Q: The target is a DUF2917 domain-containing protein from Verrucomicrobiaceae: MQIFLNRRAVASLDLTGGDRLRLTTADGAAWVTIEGSPDDSILTSSSSLEFAGPGRLVIEALESDMIVQAGSLQKRIHEPLLLVTH

The starting binder is a nanobody, numbered sequentially along its chain: EVQLVESGGGLVQPGGSLRLSCAASGVTFRITSVGWFRQAPGKGREFVATHSRLFGEERTNYADSVKGRFTISRDNAGNSVYLQMNSLRAEDTAVYYCLFLAKDPEDYNKPAYYWGQGTQVTVSS

Structure prediction before any mutation:
Amino acid sequence: MQIFLNRRAVASLDLTGGDRLRLTTADGAAWVTIEGSPDDSILTSSSSLEFAGPGRLVIEALESDMIVQAGSLQKRIHEPLLLVTH
Amino acid sequence: EVQLVESGGGLVQPGGSLRLSCAASGVTFRITSVGWFRQAPGKGREFVATHSRLFGEERTNYADSVKGRFTISRDNAGNSVYLQMNSLRAEDTAVYYCLFLAKDPEDYNKPAYYWGQGTQVTVSS
């Protein structure tokens, strides 16, 4: 899934339990957080960010128009969900 | 009022080192992510290094062009950020900007951005 963001534009994605999402971008920088979390991160071309539901993911383009790729990851049924970094 | 004070720029020969500093004052809410960006003449602002915390884990990221040469760090209080720049090259010449991010205290789903005014780094013989 591609998310097209104008500079300073905000998108949100609602994740359900069992959803896993990987965010990437080829260019630009975006602010990323989960609603209610005290933490955030900055998405750049040098990193990927992974998120597991449930929750509301919030993404804002910081300096330029950009495209964020949001790819679903398959969850194994009947196993505990673990956050895995690349 | 939040104020960012950048320092440490200047003129240096190729192969030299500089340490940039950026200090925030007047912050009444938690700074969450920090970074350094740069802008060379005639180009857009590009990311250099970031430091963030997500799910309790601290993460640093670097542009490919600076990996192994630049190191981002921040103090324990999180109100100052640093960029150690080693093995400088002519292509590192740019205005360097610090960035502080916080969650907007009135809307936790929006960032509050704080950009420094910029400090010039010039790498030349």

Where do they meet?

A: All structures and binding effects here are computed, not measured. The nanobody's three CDR loops and part of its framework cover the target's hydrophobic W31, I42 and F51, the acidic stretch from E35 to D40, and E60 and E63. Each design is compared with the best so far, the baseline.

Q: Binder T50, in CDR2, rests against target I42. Is predicted binding preserved, improved, or reduced following T50G?

A: Reduced. No reliable pose emerges, so lost packing on I42 is only a possible cause.

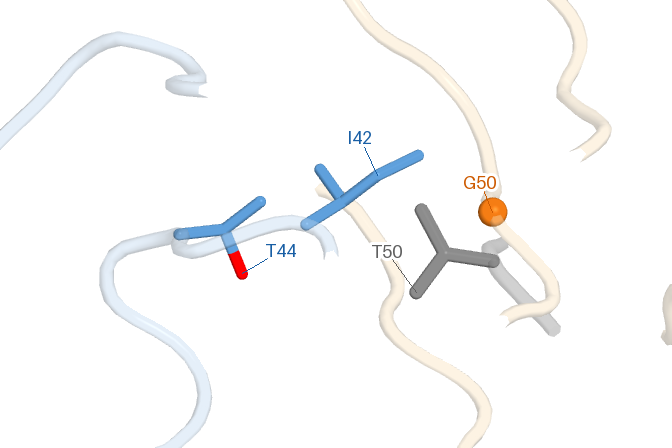
T50G beside target I42 and T44, with the old side chain gray, the new residue orange and the target's residues blue. Here and below, any dashes link polar atoms that lie close in one sampled model; only those that persist from model to model count as bonds in the text.

Q: Binder T32 in CDR1 hydrogen-bonds to target D40, T50 touches I42, and L54 in CDR2 covers target D39, D40, S41 and F51. Does modelled binding survive T32F/T50S/L54I intact?

A: No, it weakens greatly, and the pose is uncertain. Phenylalanine cannot make threonine's hydrogen bond, but any of the three could be responsible.

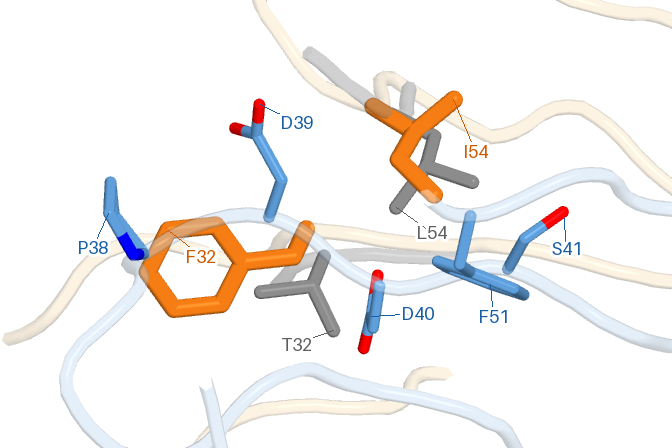
L54I and T32F with target P38, D39, D40, S41 and F51.

Q: Binder L99, in CDR3, only grazes target I42 and L62. Does L99P make a weaker predicted binder?

A: Yes, much weaker, with no dependable pose. Proline restricts the backbone and removes an amide hydrogen, which may distort the base of CDR3.

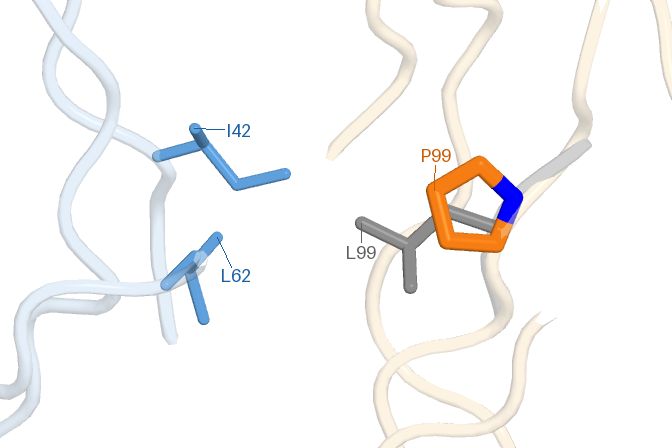
L99P with target I42 and L62.

Q: Binder S33 in CDR1 hydrogen-bonds to target D40 and touches I42, while N109 in CDR3 bonds to target E35. How does S33A/N109S change predicted binding?

A: It erodes binding and leaves the placement unclear. Losing the hydroxyl that meets D40 is a plausible cause, though neither mutation is isolated.

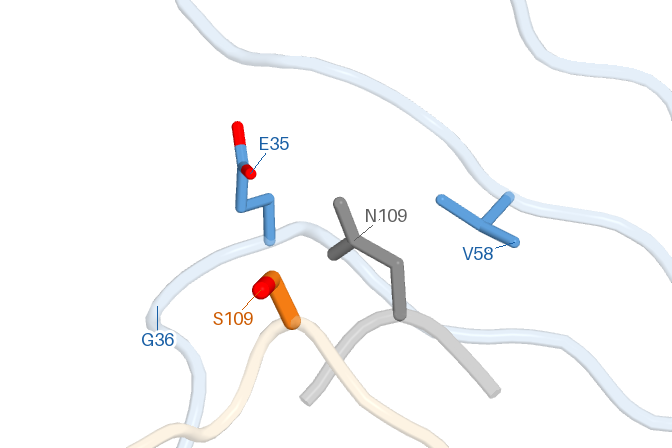
N109S with target E35, G36 and V58.

Q: In CDR2, R53 touches target D39 and pairs backbones with D40, while F55 lies against target I34 and F51 and bonds to D39 through its backbone. Binder L99 skims target I42 and L62. Is computed binding preserved, improved, or reduced following R53H/F55L/L99A?

A: Greatly reduced, without a trustworthy pose. Shrinking two hydrophobic side chains may leave gaps, but the histidine could also contribute.

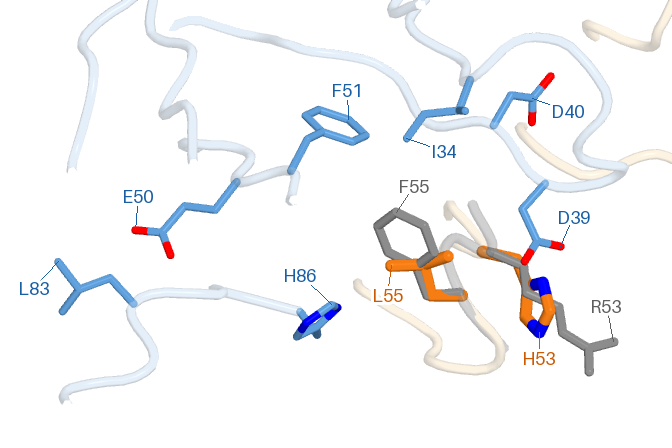
F55L and R53H with target I34, D39, D40 and F51.

Q: Binder T50 touches target I42. In CDR3, D104 has no steady partner and P111 sits against target W31 and E60. Does predicted binding survive T50G/D104S/P111R intact?

A: Yes, and it improves, making this the baseline. Binder R111 lies along target W31 and T33 and forms a salt bridge with E60. Binder G50 hardly reaches I42, and R30 loses its bonds to target P38 and D39. Since T50G alone does harm, the arginine is the likeliest source of the gain, though D104S, still without a partner, may contribute.

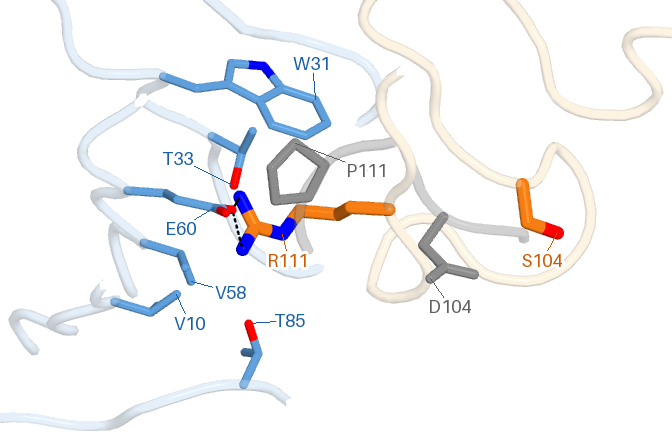
P111R and D104S with target W31, T33, V58 and E60.

Q: Binder L54 now touches target D39 and F51, and A102 in CDR3 brushes target W31. Does L54K/A102Y make a weaker binder in the model?

A: Yes, far weaker. K54 trades its packing for a bond to the target's E50 backbone, while Y102 still only brushes W31. Binder T32 and S52 lose their bonds to target D40 and S41, suggesting a disturbed fit.

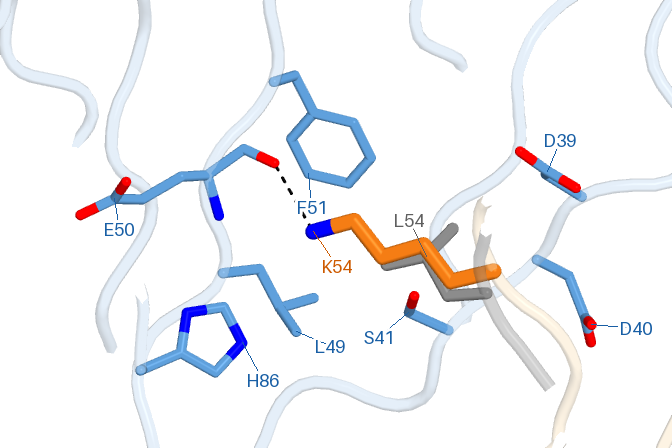
L54K with target D39, S41, E50 and F51.

Q: Binder R111 contacts target W31 and T33 and pairs with E60. Briefly, how does R111D change predicted binding?

A: It erodes binding. Aspartate keeps only the W31 contact, and is probably both too short and unsuitably charged for a site beside E60.

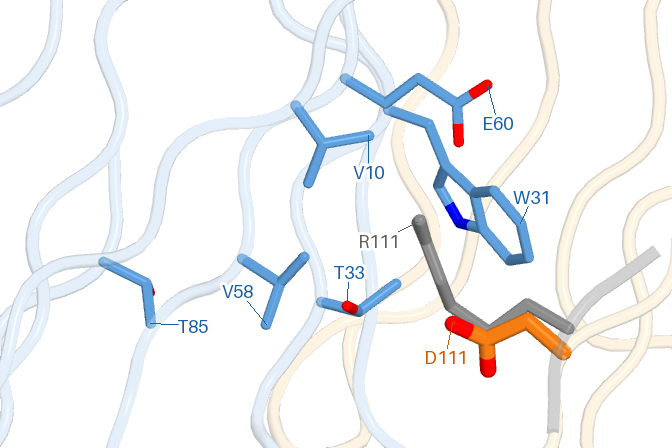
R111D with target W31, T33 and E60.

Q: Starting from that same arginine, is modelled binding preserved, improved, or reduced following R111Y?

A: Reduced. Tyrosine touches target W31 and hydrogen-bonds to E60, but lacks the salt bridge and the T33 contact. Both replacements point to the value of a long, positive side chain.

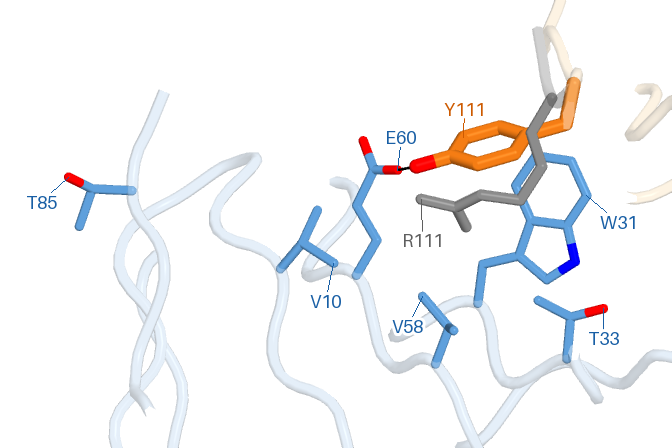
R111Y with target W31, T33 and E60.

Q: Binder F55 contacts target I34, F51 and D39, and binder N109 now touches target E35 and bonds to the G36 backbone. Does computed binding survive F55Y/N109S intact?

A: Yes, and it improves, so both mutations join the baseline. Y55 keeps the old contacts and adds a hydrogen bond to the target's A52 backbone, while S109 has no lasting contact. The added hydroxyl plausibly helps by anchoring the ring, though the two effects are not separated.

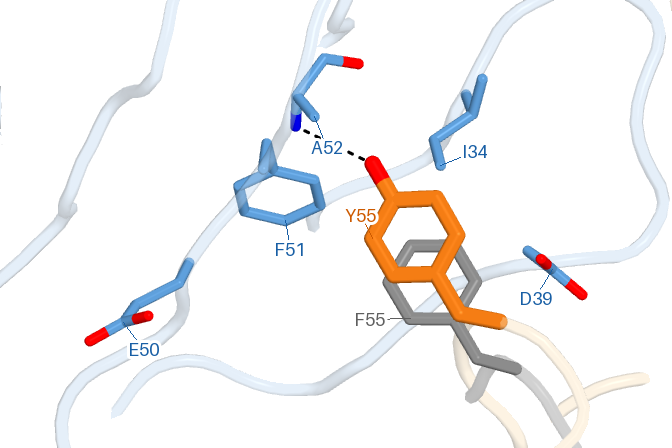
F55Y with target I34, D39, F51 and A52.

Q: Binder L54 now touches target F51. In CDR3, Y108 covers target G36, S37 and P38, and A112 grazes W31. Does L54I/Y108E/A112E make a weaker predicted binder?

A: Yes, weaker. I54 adds contacts with target I34, D39 and D40, and E112 still grazes W31, but E108 moves to target T33, E35 and V58. Uncovering the target's loop may outweigh the gains, or the added negative charge may be unwelcome.

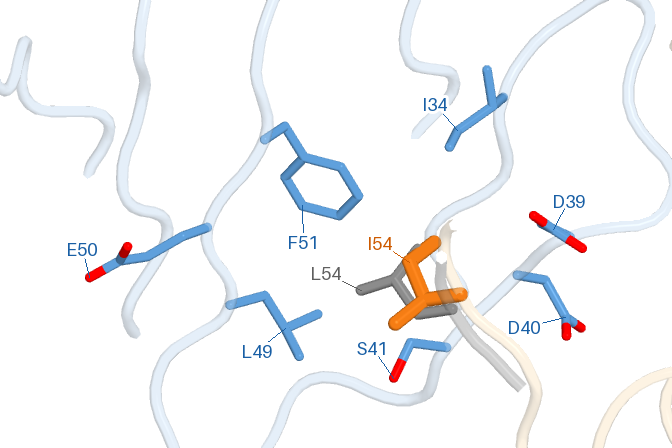
L54I with target I34, D39, D40 and F51.

Q: Binder Y113, in CDR3, leans on target W31. How does Y113E change modelled binding?

A: It boosts binding and is carried forward. E113 still touches W31 but sits near the like-charged target E60, so its own contacts do not explain the gain. The interface may settle better elsewhere: binder S33, F37 and F47 gain contacts with target I42, L62 and A29, respectively.

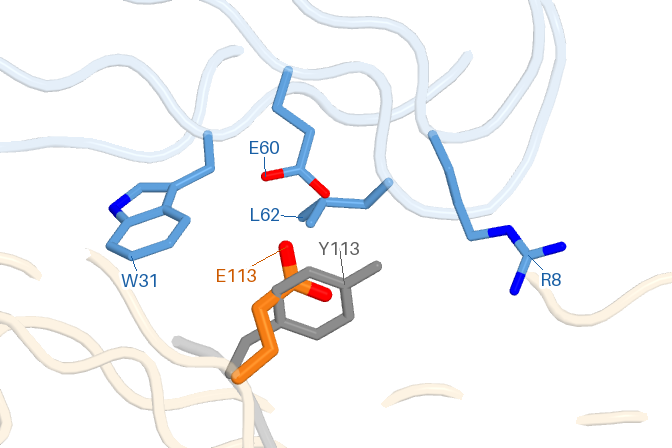
Y113E with target R8, W31, E60 and L62.

Q: Binder A112 only just reaches target W31. Is predicted binding preserved, improved, or reduced following A112E alone?

A: Greatly reduced. E112 finds no steady partner, and binder R111 loses target T33 and V58. Binder E113 gains a salt bridge with target R8 but also nears the acidic E63. The mutation may act by unsettling its neighbours.

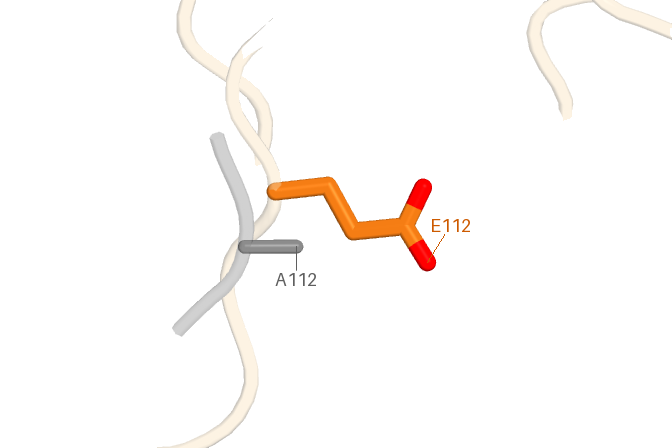
A112E, with no target residue close enough to draw.

Q: Binder Y55 lies against target I34 and F51 and bonds to D39 and A52. Does computed binding survive Y55D intact?

A: No, it weakens sharply. Of those contacts, only the backbone bond to D39 remains. The likely costs are the lost ring and a negative charge placed beside that target aspartate.

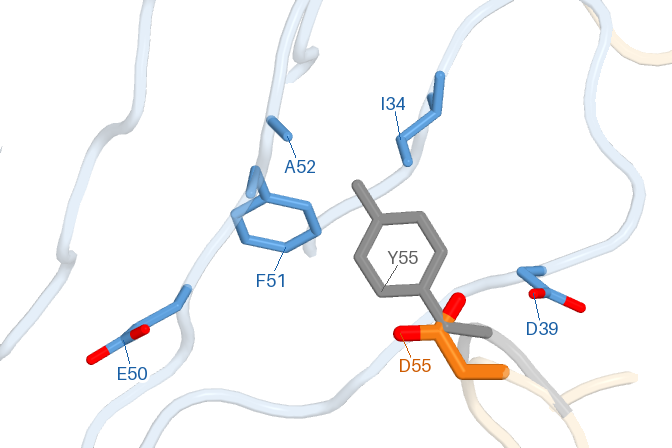
Y55D with target I34, D39, F51 and A52.

Q: Binder F29, in CDR1, has no consistent contact with the target. Does F29Y make a weaker predicted binder?

A: No, binding is about the same, and the baseline keeps F29. Tyrosine finds no partner either, which probably explains the indifference.

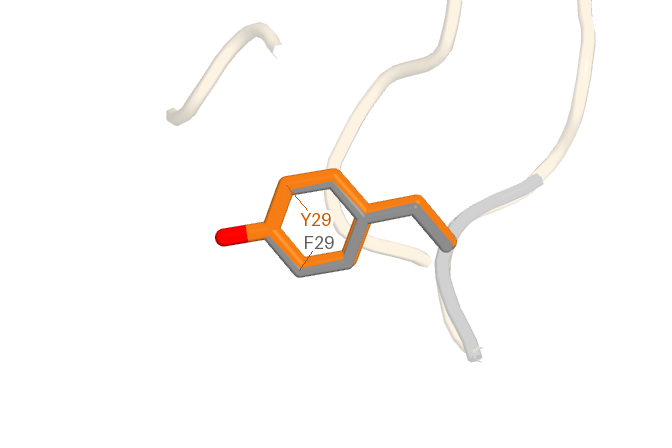
F29Y, with no target residue near enough to show.

Q: Binder S52 in CDR2 hydrogen-bonds to target S41, R53 pairs backbones with target D40, and A112 brushes W31. How does S52Y/R53H/A112Y change modelled binding?

A: It erodes binding severely. H53 and Y112 keep the old contacts, while Y52 presses on target D40, S41 and I42 without the hydrogen bond. Binder L54 loses D40 and S41, so crowding at position 52 is one possible cause.

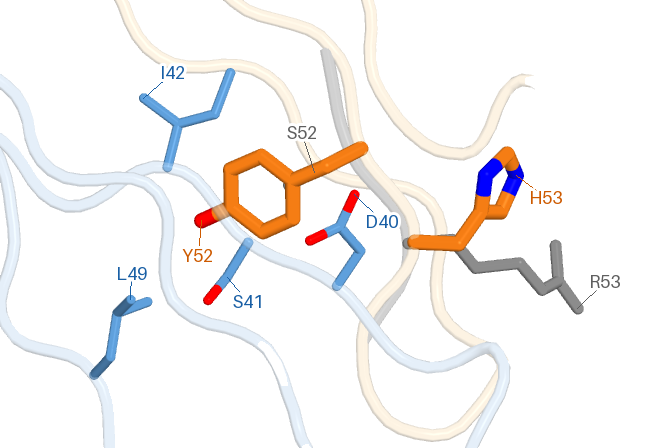
S52Y and R53H with target D40, S41, I42 and L49.

Q: Binder L101, in CDR3, spans target W31 and I42, and Y108 covers target G36 to P38. Is predicted binding preserved, improved, or reduced following L101G/Y108W?

A: Greatly reduced. The pose shifts, neither new residue holds a contact, and binder F37 and R45 lose target L62 and E63, respectively. Removing the leucine may hollow out the hydrophobic centre, though the bulkier tryptophan could also interfere.

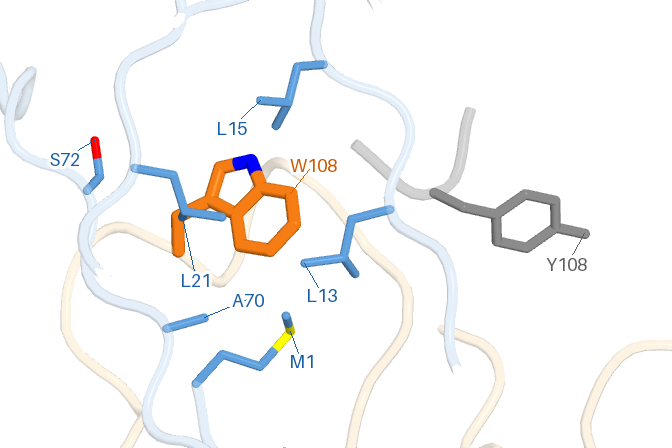
Y108W, with the old binder laid onto the new pose, beside target M1, L13, L15 and L21.

Q: Binder R30 in CDR1 skims target P38, D107 in CDR3 skims target G36, and Y55 engages target I34, D39, F51 and A52. Does computed binding survive R30D/Y55L/D107Q intact?

A: No, it weakens greatly. D30 has no steady contact, Q107 remains marginal, and L55 keeps only its backbone bond to D39. Binder L54 also loses target D40, S41 and F51. As with Y55D, removing the ring may loosen CDR2, although the other mutations could share the blame.

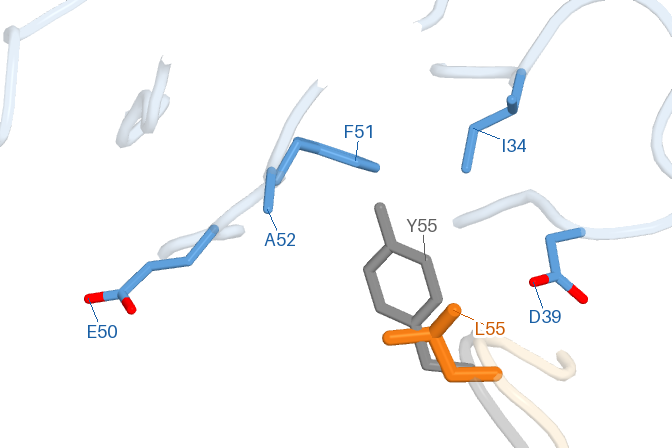
Y55L with target I34, D39, F51 and A52.

Q: Binder S52 bonds to target S41, and L101 bridges target W31 and I42. Does S52H/L101M make a weaker predicted binder?

A: Yes, much weaker. H52 touches S41 without the bond, M101 loses I42, and binder R53 loses its backbone pairing with target D40, although binder R30 regains its bonds to target P38 and D39. Either new shape may spoil a close fit.

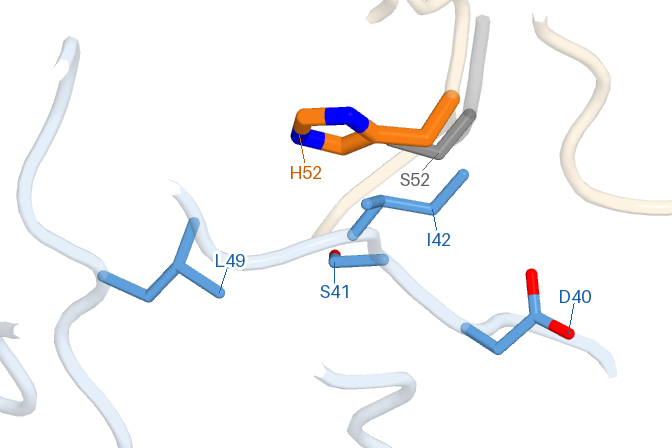
S52H with target D40, S41, I42 and L49.

Q: Which design comes out best?

A: The one carrying T50G/F55Y/D104S/N109S/P111R/Y113E, which has a confidently modelled interface and is predicted to bind far better than the start: EVQLVESGGGLVQPGGSLRLSCAASGVTFRITSVGWFRQAPGKGREFVAGHSRLYGEERTNYADSVKGRFTISRDNAGNSVYLQMNSLRAEDTAVYYCLFLAKSPEDYSKRAEYWGQGTQVTVSS

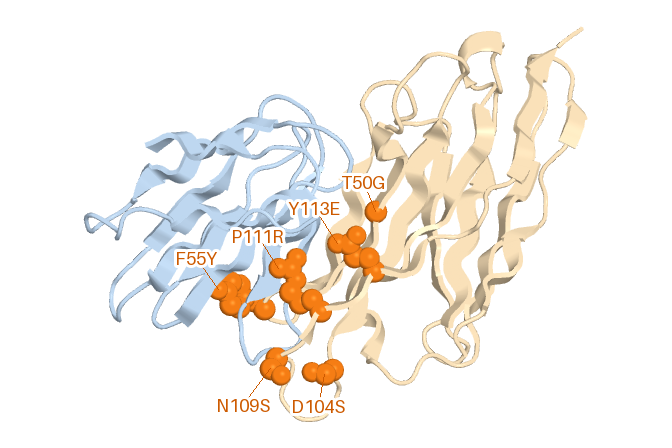
The whole final complex, with the target pale blue, the binder pale orange and the side chains that differ from the start as orange spheres.

Q: What does this target want from a binder?

A: The predictions favor hydrophobic cover edged with well-placed polar groups. The clearest preferences are a long, positive side chain at binder 111, crossing target W31 to reach E60, and an aromatic ring at 55 against target I34 and F51, where tyrosine also bonds to A52. Glutamate beats tyrosine at 113, for unclear reasons.

Combined mutations suggest, less firmly, keeping small hydroxyl side chains at binder 32, 33 and 52 for target D40 and S41, leucine at 54 for target F51, leucine at 101 for target W31 and I42, and tyrosine at 108 over the target's G36 to P38 loop. Binder framework residues F37, R45, F47, N61 and W115 also make contacts, but are untested.

The predictions disfavor aspartate at binder 55 or 111, glycine at 50 on its own, and probably bulk at 52. They also argue strongly against proline at 99 and glutamate at 112, even though the original residues there scarcely touch the target.